Designing a nanobody against a CSD domain-containing protein

The target was a CSD domain-containing protein from unclassified Acidobacteriota.

Target sequence: MTGIVKKIDAQGFGIIDGADGSKVPFIRSDVMNRHILEPGQKVIFSVRRVKDQAFAENVVVMREQHNW

Starting nanobody, numbered sequentially along the chain: QVQLQESGGGLVQAGGSLRLSCAASGSDVIEYYLGWYRQAPGKEREFVAGINVFGRTLYADSVKGRFTISRDNDTVYLQMNSLKPEDTAVYYCAAIPFESFSPGATPDYWGQGTQVTVSS

Predicted structure:
Amino acid sequence: MTGIVKKIDAQGFGIIDGADGSKVPFIRSDVMNRHILEPGQKVIFSVRRVKDQAFAENVVVMREQHNW
Amino acid sequence: QVQLQESGGGLVQAGGSLRLSCAASGSDVIEYYLGWYRQAPGKEREFVAGINVFGRTLYADSVKGRFTISRDNDTVYLQMNSLKPEDTAVYYCAAIPFESFSPGATPDYWGQGTQVTVSS
Repeated sequence: MTGIVKKIDAQGFGIIDGADGSKVPFIRSDVMNRHILEPGQKVIFSVRRVKDQAFAENVVVMREQHNW
Repeated sequence: QVQLQESGGGLVQAGGSLRLSCAASGSDVIEYYLGWYRQAPGKEREFVAGINVFGRTLYADSVKGRFTISRDNDTVYLQMNSLKPEDTAVYYCAAIPFESFSPGATPDYWGQGTQVTVSS
């Protein structure tokens, strides 16, 4: 799934605005590339559900320019 | 938009237990830490405990080891054990923006409050 980083707190908790309109929480330890995350960055991620709550995992920041 | 409804307050003897509940609703609940504050007569409102959607918790030192906050979807619980007369207060459920969460942060939303009275 793709989305845009909406919020990140100082403890490394964040919210992604998913492309499907969902709000998906994530933690910085689930971010695969070592970028400093900022609001407005495009990401790709997997969704894991726990008790009907969706969480993002395997979060990767997408490059703004893609050579294909 | 977050709406908060507390329940579970009451009168209890010192050493006893109570469990408070807070039902949270609204489109933005996921973006908040949910927590509890309390206000004793003649005192300022103080932070008690908070929990985020990931289950990460924070407690005031005065309640550590005695109170346990937990979350089940949009309902937050405060299990209060080994209650003391000093725990007597109105307890408020609150929603704190998670990007601003700290014991001194001002919540964006408050519940109506529930009275907890601990008699000696």

All structures and binding outcomes here were predicted by computer, and none was measured at the bench.

The first candidate made Asp28→Tyr + Arg56→Gln in the nanobody's CDR1 and CDR2. Neither old residue had known contacts, because the starting design could not be placed reliably on the target. The pair was predicted to diminish binding, and the placement stayed uncertain. The starting design remained the parent, meaning the best design so far.

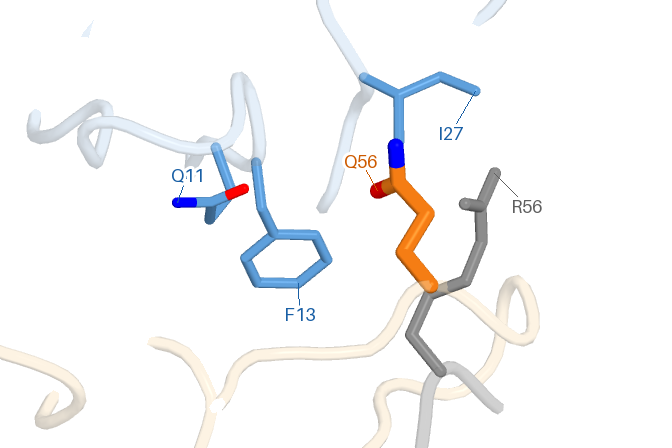
Arg56→Gln with target Gln11, Phe13 and Ile27, showing the old side chain in gray, the new one in orange and target residues in blue. Here and below, any dashes link polar atoms that lie close in one sampled model; a bond that most other predictions lack is treated as absent in the text.

Next came Arg56→Ile alone, trading that CDR2 charge for a branched hydrocarbon. Predicted binding was essentially unchanged, no clear interface emerged, and the parent stayed.

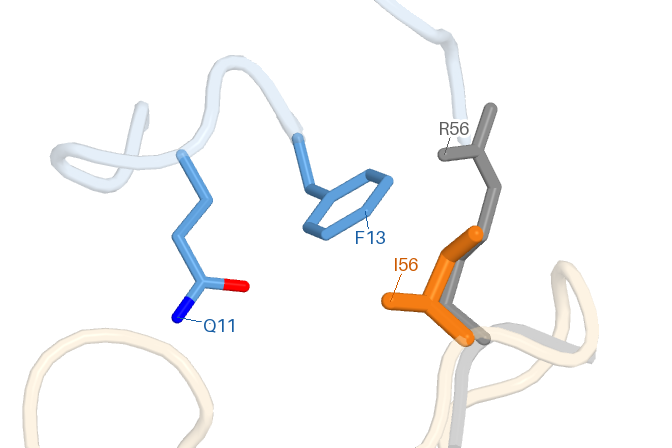
Arg56→Ile with target Gln11 and Phe13.

Ser27→Ala + Glu31→Leu removed a hydroxyl and a negative charge from CDR1, where contacts were likewise unknown. This candidate was predicted to diminish binding and offered no dependable structure to explain why.

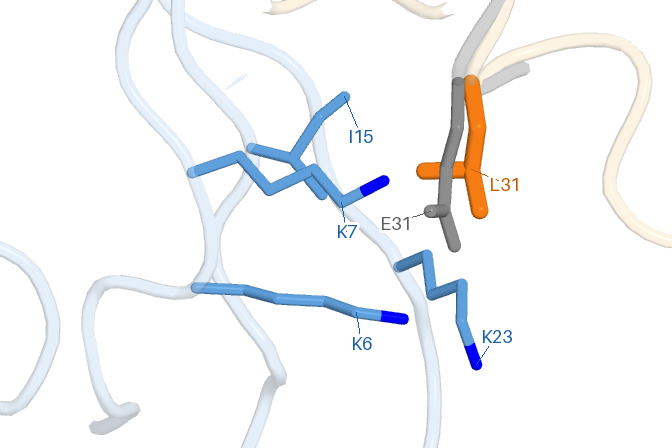
Glu31→Leu with target Lys6, Lys7, Ile15 and Lys23.

Asp28→Asn + Glu99→Tyr neutralized acids in CDR1 and CDR3, neither with an established partner. These replacements were also expected to diminish binding. Lost negative charge may have mattered, but the complex was too uncertain to tell.

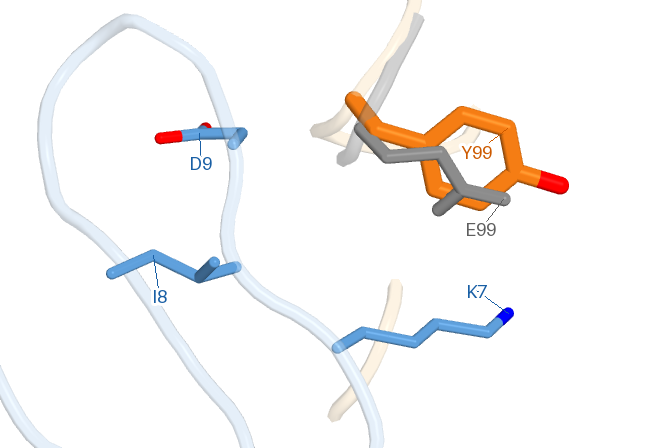
Glu99→Tyr with target Lys7, Ile8 and Asp9.

Phe54→Met + Phe98→Tyr altered aromatic residues in CDR2 and CDR3, whose contacts were also undefined. The prediction was diminished binding, again without a trustworthy arrangement, so the starting design was still the parent.

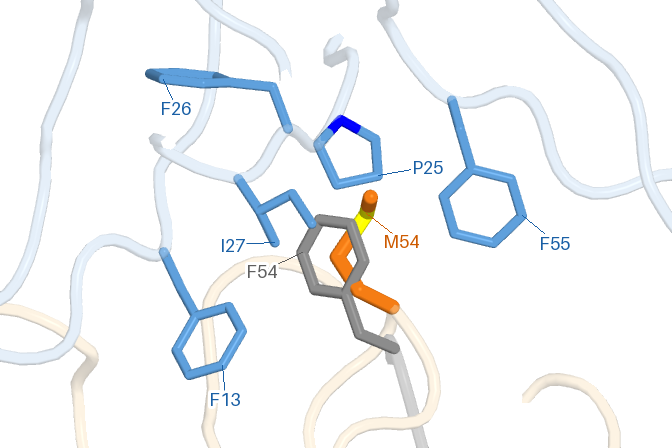
Phe54→Met with target Phe13, Pro25, Phe26, Ile27 and Phe55.

The following candidate combined Asp28→Tyr + Ile30→Phe + Arg56→Gln + Pro103→Ala, spanning all three loops of the still unplaced parent. It was predicted to boost binding and became the new parent, with a well-defined interface.

Tyr28 rested against target Lys23, and Phe30 lay among target Ile15, Lys23, Pro25 and Gln53. Gln56 hydrogen-bonded to the backbone of target Gln11 and touched target Ile27, while Ala103 made no lasting contact. The replacements at 28 and 56 had not helped as a pair, so Phe30, Ala103 or both were apparently needed. Phe30 could plausibly have covered more nonpolar surface than isoleucine, though losing proline might also have relaxed CDR3.

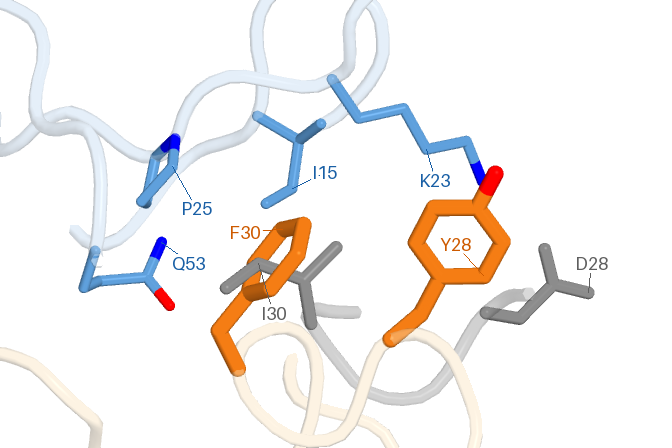
Ile30→Phe and Asp28→Tyr with target Ile15, Lys23, Pro25 and Gln53.

Tyr28→Asp then restored the original CDR1 residue in place of the ring lying against target Lys23. That single reversal was predicted to diminish binding, and the interface lost its definition. Tyr28 therefore stayed. An acid beside a lysine sounds attractive, but this position seemed to prefer contact with the lysine's hydrocarbon stem.

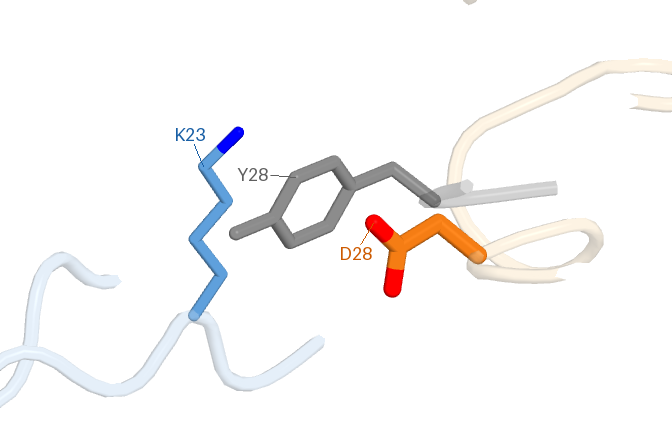
Tyr28→Asp with target Lys23.

Tyr33→Ala + Asn52→Asp + Val53→Ile + Gln56→Tyr reworked CDR1 and CDR2. The nanobody's Tyr33, Asn52 and Val53 all touched target Phe13. Tyr33 also hydrogen-bonded to target Asp9, Val53 reached target Pro25 and Phe55, and Gln56 held the target's Gln11 backbone. The set was predicted to diminish binding sharply, leaving no credible complex. Alanine could not supply tyrosine's hydrogen bond or ring, though any of the replacements might have contributed.

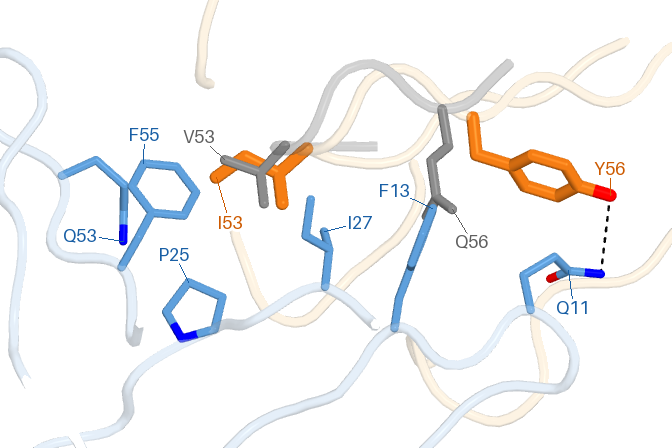
Val53→Ile and Gln56→Tyr with target Gln11, Phe13, Pro25, Ile27, Gln53 and Phe55.

Another candidate carried Phe30→Leu + Asn52→Leu + Phe54→Tyr + Phe98→Trp. Phe30 occupied the patch around target Pro25, and Asn52 adjoined target Phe13. Phe54 met target Phe13, Pro25, Phe26, Ile27 and Phe55, while Phe98 in CDR3 lay against target Lys7, Ile8, Asp9, Phe13, Gly14 and Ile15. Predicted binding was greatly diminished, and the model settled on no clear placement. The larger side chains at 54 and 98 may have crowded their sites.

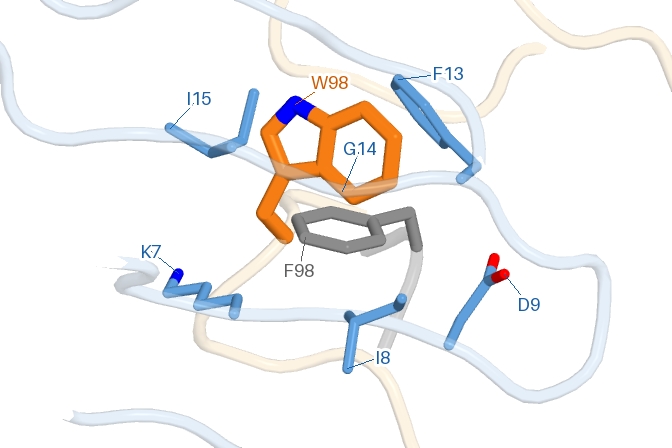
Phe98→Trp with target Lys7, Ile8, Asp9, Phe13, Gly14 and Ile15, with the variant laid onto the parent's pose.

Phe30→Trp + Asn52→Pro + Val53→Lys + Phe98→Leu changed the residue beside target Lys23 along with three that touched target Phe13. Here too the replacements were predicted to diminish binding severely, and no contacts could be trusted. Lysine would have brought a charge onto a nonpolar patch, and proline could have distorted CDR2.

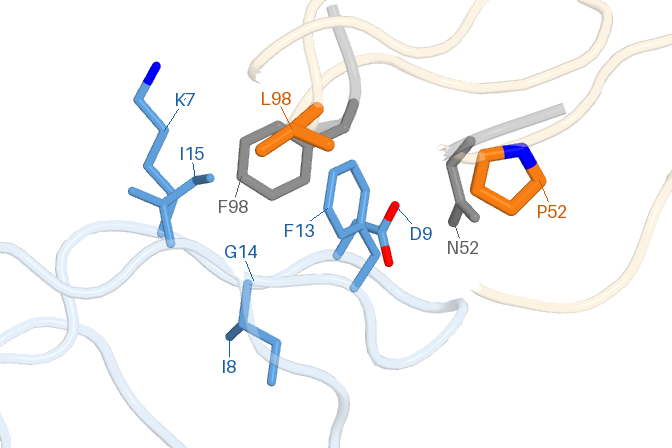
Phe98→Leu and Asn52→Pro with target Lys7, Ile8, Asp9, Phe13, Gly14 and Ile15, with the variant laid onto the parent's pose.

Asn52→His + Phe98→Thr again changed neighbors of target Phe13, including the ring that spanned target Lys7 to Asp9. The pair was predicted to diminish binding by a wide margin, and the complex became uncertain. Threonine was perhaps too short and polar, or histidine too bulky.

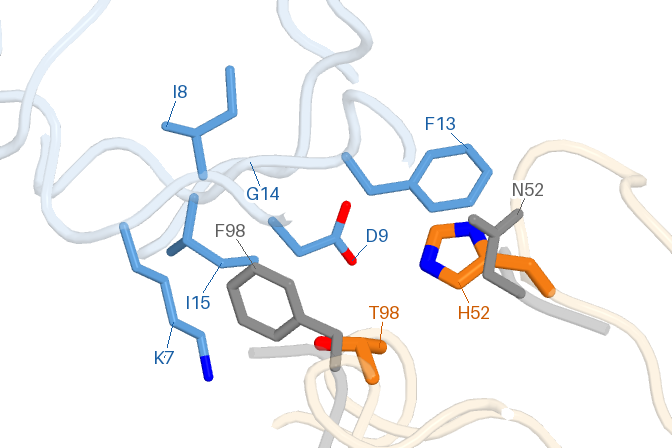
Phe98→Thr and Asn52→His with target Lys7, Ile8, Asp9, Phe13, Gly14 and Ile15.

Phe30→Met + Tyr33→Arg + Val53→Ile + Phe54→Tyr involved the nanobody residues covering target Phe13 and Pro25, as well as the hydrogen bond to target Asp9. Binding was predicted to diminish steeply, with no dependable interface. Even modest additions at 53 and 54 might have upset a close fit, but their effects could not be separated from those in CDR1.

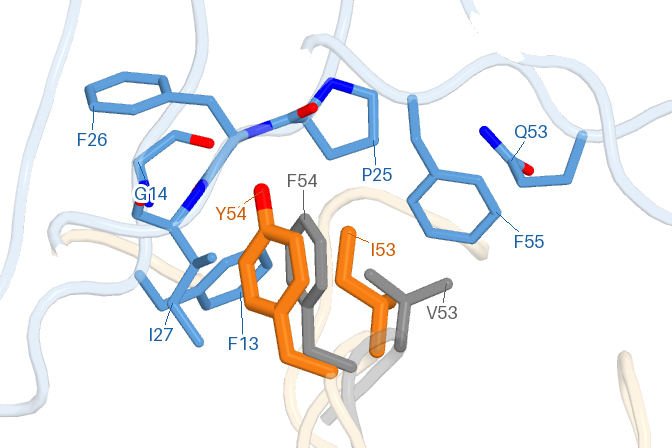
Phe54→Tyr and Val53→Ile with target Phe13, Gly14, Pro25, Phe26, Ile27, Gln53 and Phe55, with the variant laid onto the parent's pose.

Tyr28→Arg + Phe30→Leu + Tyr33→Glu + Asn52→Tyr removed the CDR1 rings touching target Lys23, Pro25 and Asp9, and enlarged a neighbor of target Phe13. The model again predicted heavily diminished binding and could not place the candidate, so the parent stood. Repulsion was a possible cause, since Arg28 would have faced target Lys23 and Glu33 would have faced target Asp9.

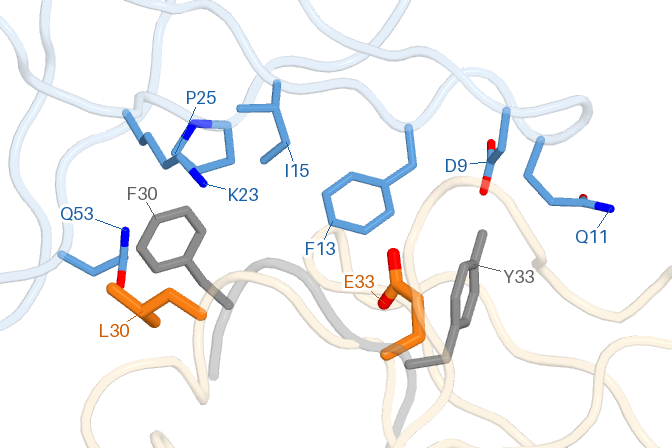
Phe30→Leu and Tyr33→Glu with target Asp9, Gln11, Phe13, Ile15, Lys23, Pro25 and Gln53, with the variant laid onto the parent's pose.

Phe98→Met came by itself, at the CDR3 position touching target Lys7, Ile8, Asp9, Phe13, Gly14 and Ile15. It was predicted to boost binding substantially, and this candidate became the parent. Methionine touched the very same residues, so the contacts alone did not explain the gain. Its flexible, unbranched chain may have followed the surface better than a rigid ring. The other residues tried here had always come with further replacements, which made them harder to judge.

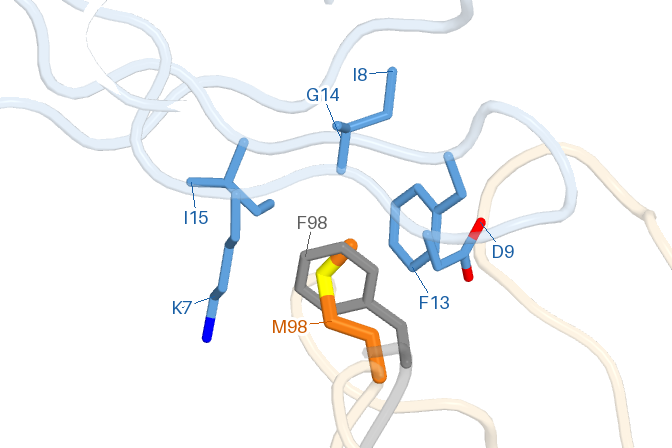
Phe98→Met with target Lys7, Ile8, Asp9, Phe13, Gly14 and Ile15.

Phe30→Leu + Phe54→Val shrank the two rings that shared target Pro25. This was predicted to diminish binding and was not kept. Leu30 only grazed target Phe13, Ile15, Lys23 and Gln53. Val54 retained target Phe13, Ile27 and Phe55 but lost Pro25 and Phe26, and the nanobody's Val53 parted from target Phe55. A new salt bridge between nanobody Glu31 and target Lys6 apparently could not offset the thinner packing.

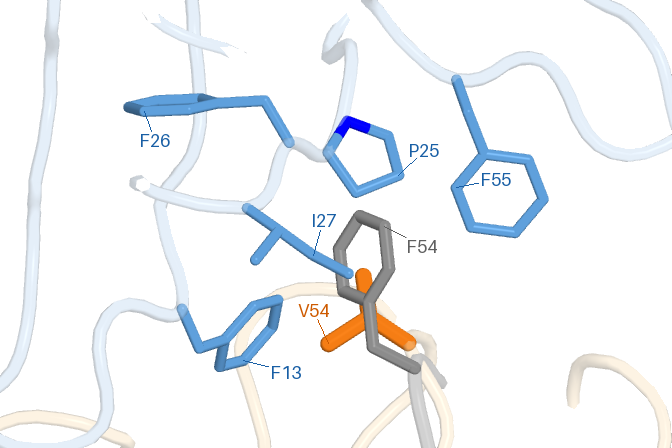
Phe54→Val with target Phe13, Pro25, Phe26, Ile27 and Phe55.

Tyr28→Leu + Thr57→Asn changed the CDR1 contact with target Lys23 and a CDR2 residue that just brushed target Gln11. Together they were predicted to boost binding, and both were carried into a new parent. Leu28 still leaned on target Lys23, suggesting that nonpolar contact sufficed without a ring, while Asn57 had no persistent partner. Target Gln53 lost contact with nanobody Val53 and gained it with framework Asn73. Neither replacement could be credited alone.

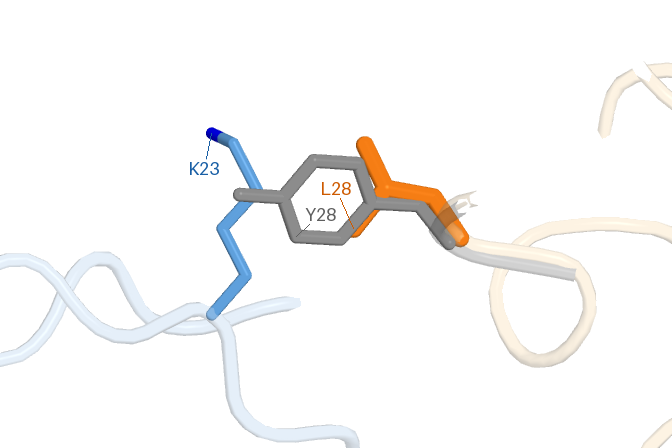
Tyr28→Leu with target Lys23.

Phe30→Leu + Phe54→Leu revisited the rings on either side of target Pro25. The predicted effect was to diminish binding, so the parent stayed. Leu30 again made only glancing contacts, and Leu54 held target Phe13, Phe26, Ile27 and Phe55 but missed Pro25. Nanobody Glu31 gained a salt bridge to target Lys6, and Val53 regained target Gln53. However, Leu28 lost target Lys23, Gln56 lost target Ile27, and framework Asp72 lost its salt bridge to target Lys51. The smaller side chains probably let the whole nanobody shift.

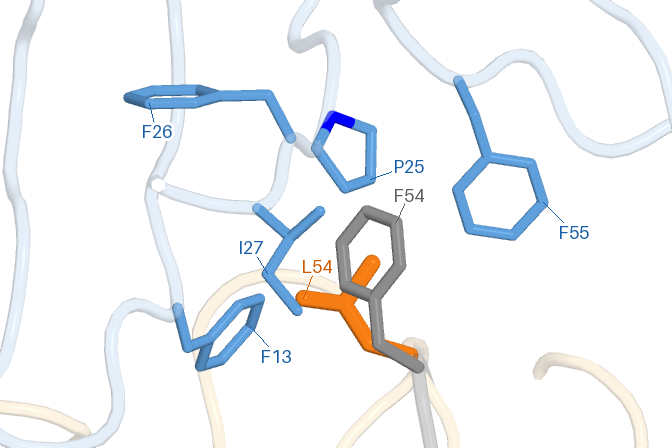
Phe54→Leu with target Phe13, Pro25, Phe26, Ile27 and Phe55.

The best design overall thus carried Asp28→Leu + Ile30→Phe + Arg56→Gln + Thr57→Asn + Phe98→Met + Pro103→Ala. It was predicted to bind far better than the start, through a confidently modelled interface.

Final nanobody: QVQLQESGGGLVQAGGSLRLSCAASGSLVFEYYLGWYRQAPGKEREFVAGINVFGQNLYADSVKGRFTISRDNDTVYLQMNSLKPEDTAVYYCAAIPMESFSAGATPDYWGQGTQVTVSS

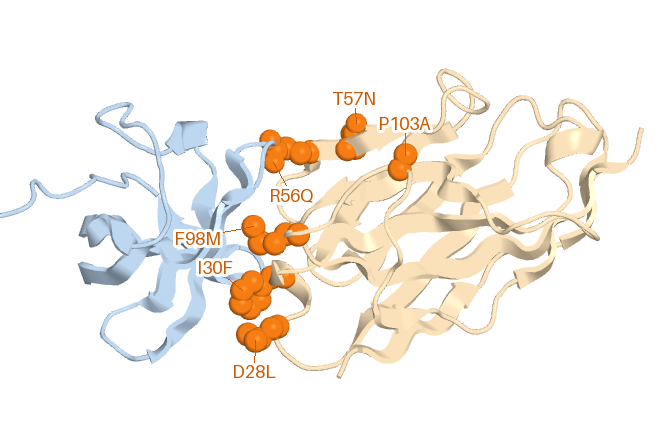
The whole final complex, with the target in pale blue, the nanobody in pale orange and side chains that differ from the start as orange spheres.

For this target, the predictions favored close, largely nonpolar coverage of the strand surface around its Phe13, Ile15 and Pro25. On the nanobody, that meant flexible methionine at 98, phenylalanines at 30 and 54, and leucine or tyrosine at 28 against target Lys23. Tyr33, Asn52 and Val53 completed the cover over target Phe13, although none was tested alone.

Polar contacts surrounded that core. Nanobody Tyr33 hydrogen-bonded to target Asp9, Gln56 to the target's Gln11 backbone, and Asn73 to its Val50 backbone. Nanobody Glu31 and Glu99 paired with target Lys7, and Asp72 with target Lys51. The predictions argued against aspartate at 28, against shrinking both phenylalanines, and against changing several core residues at once, particularly when that added bulk or charge around target Phe13.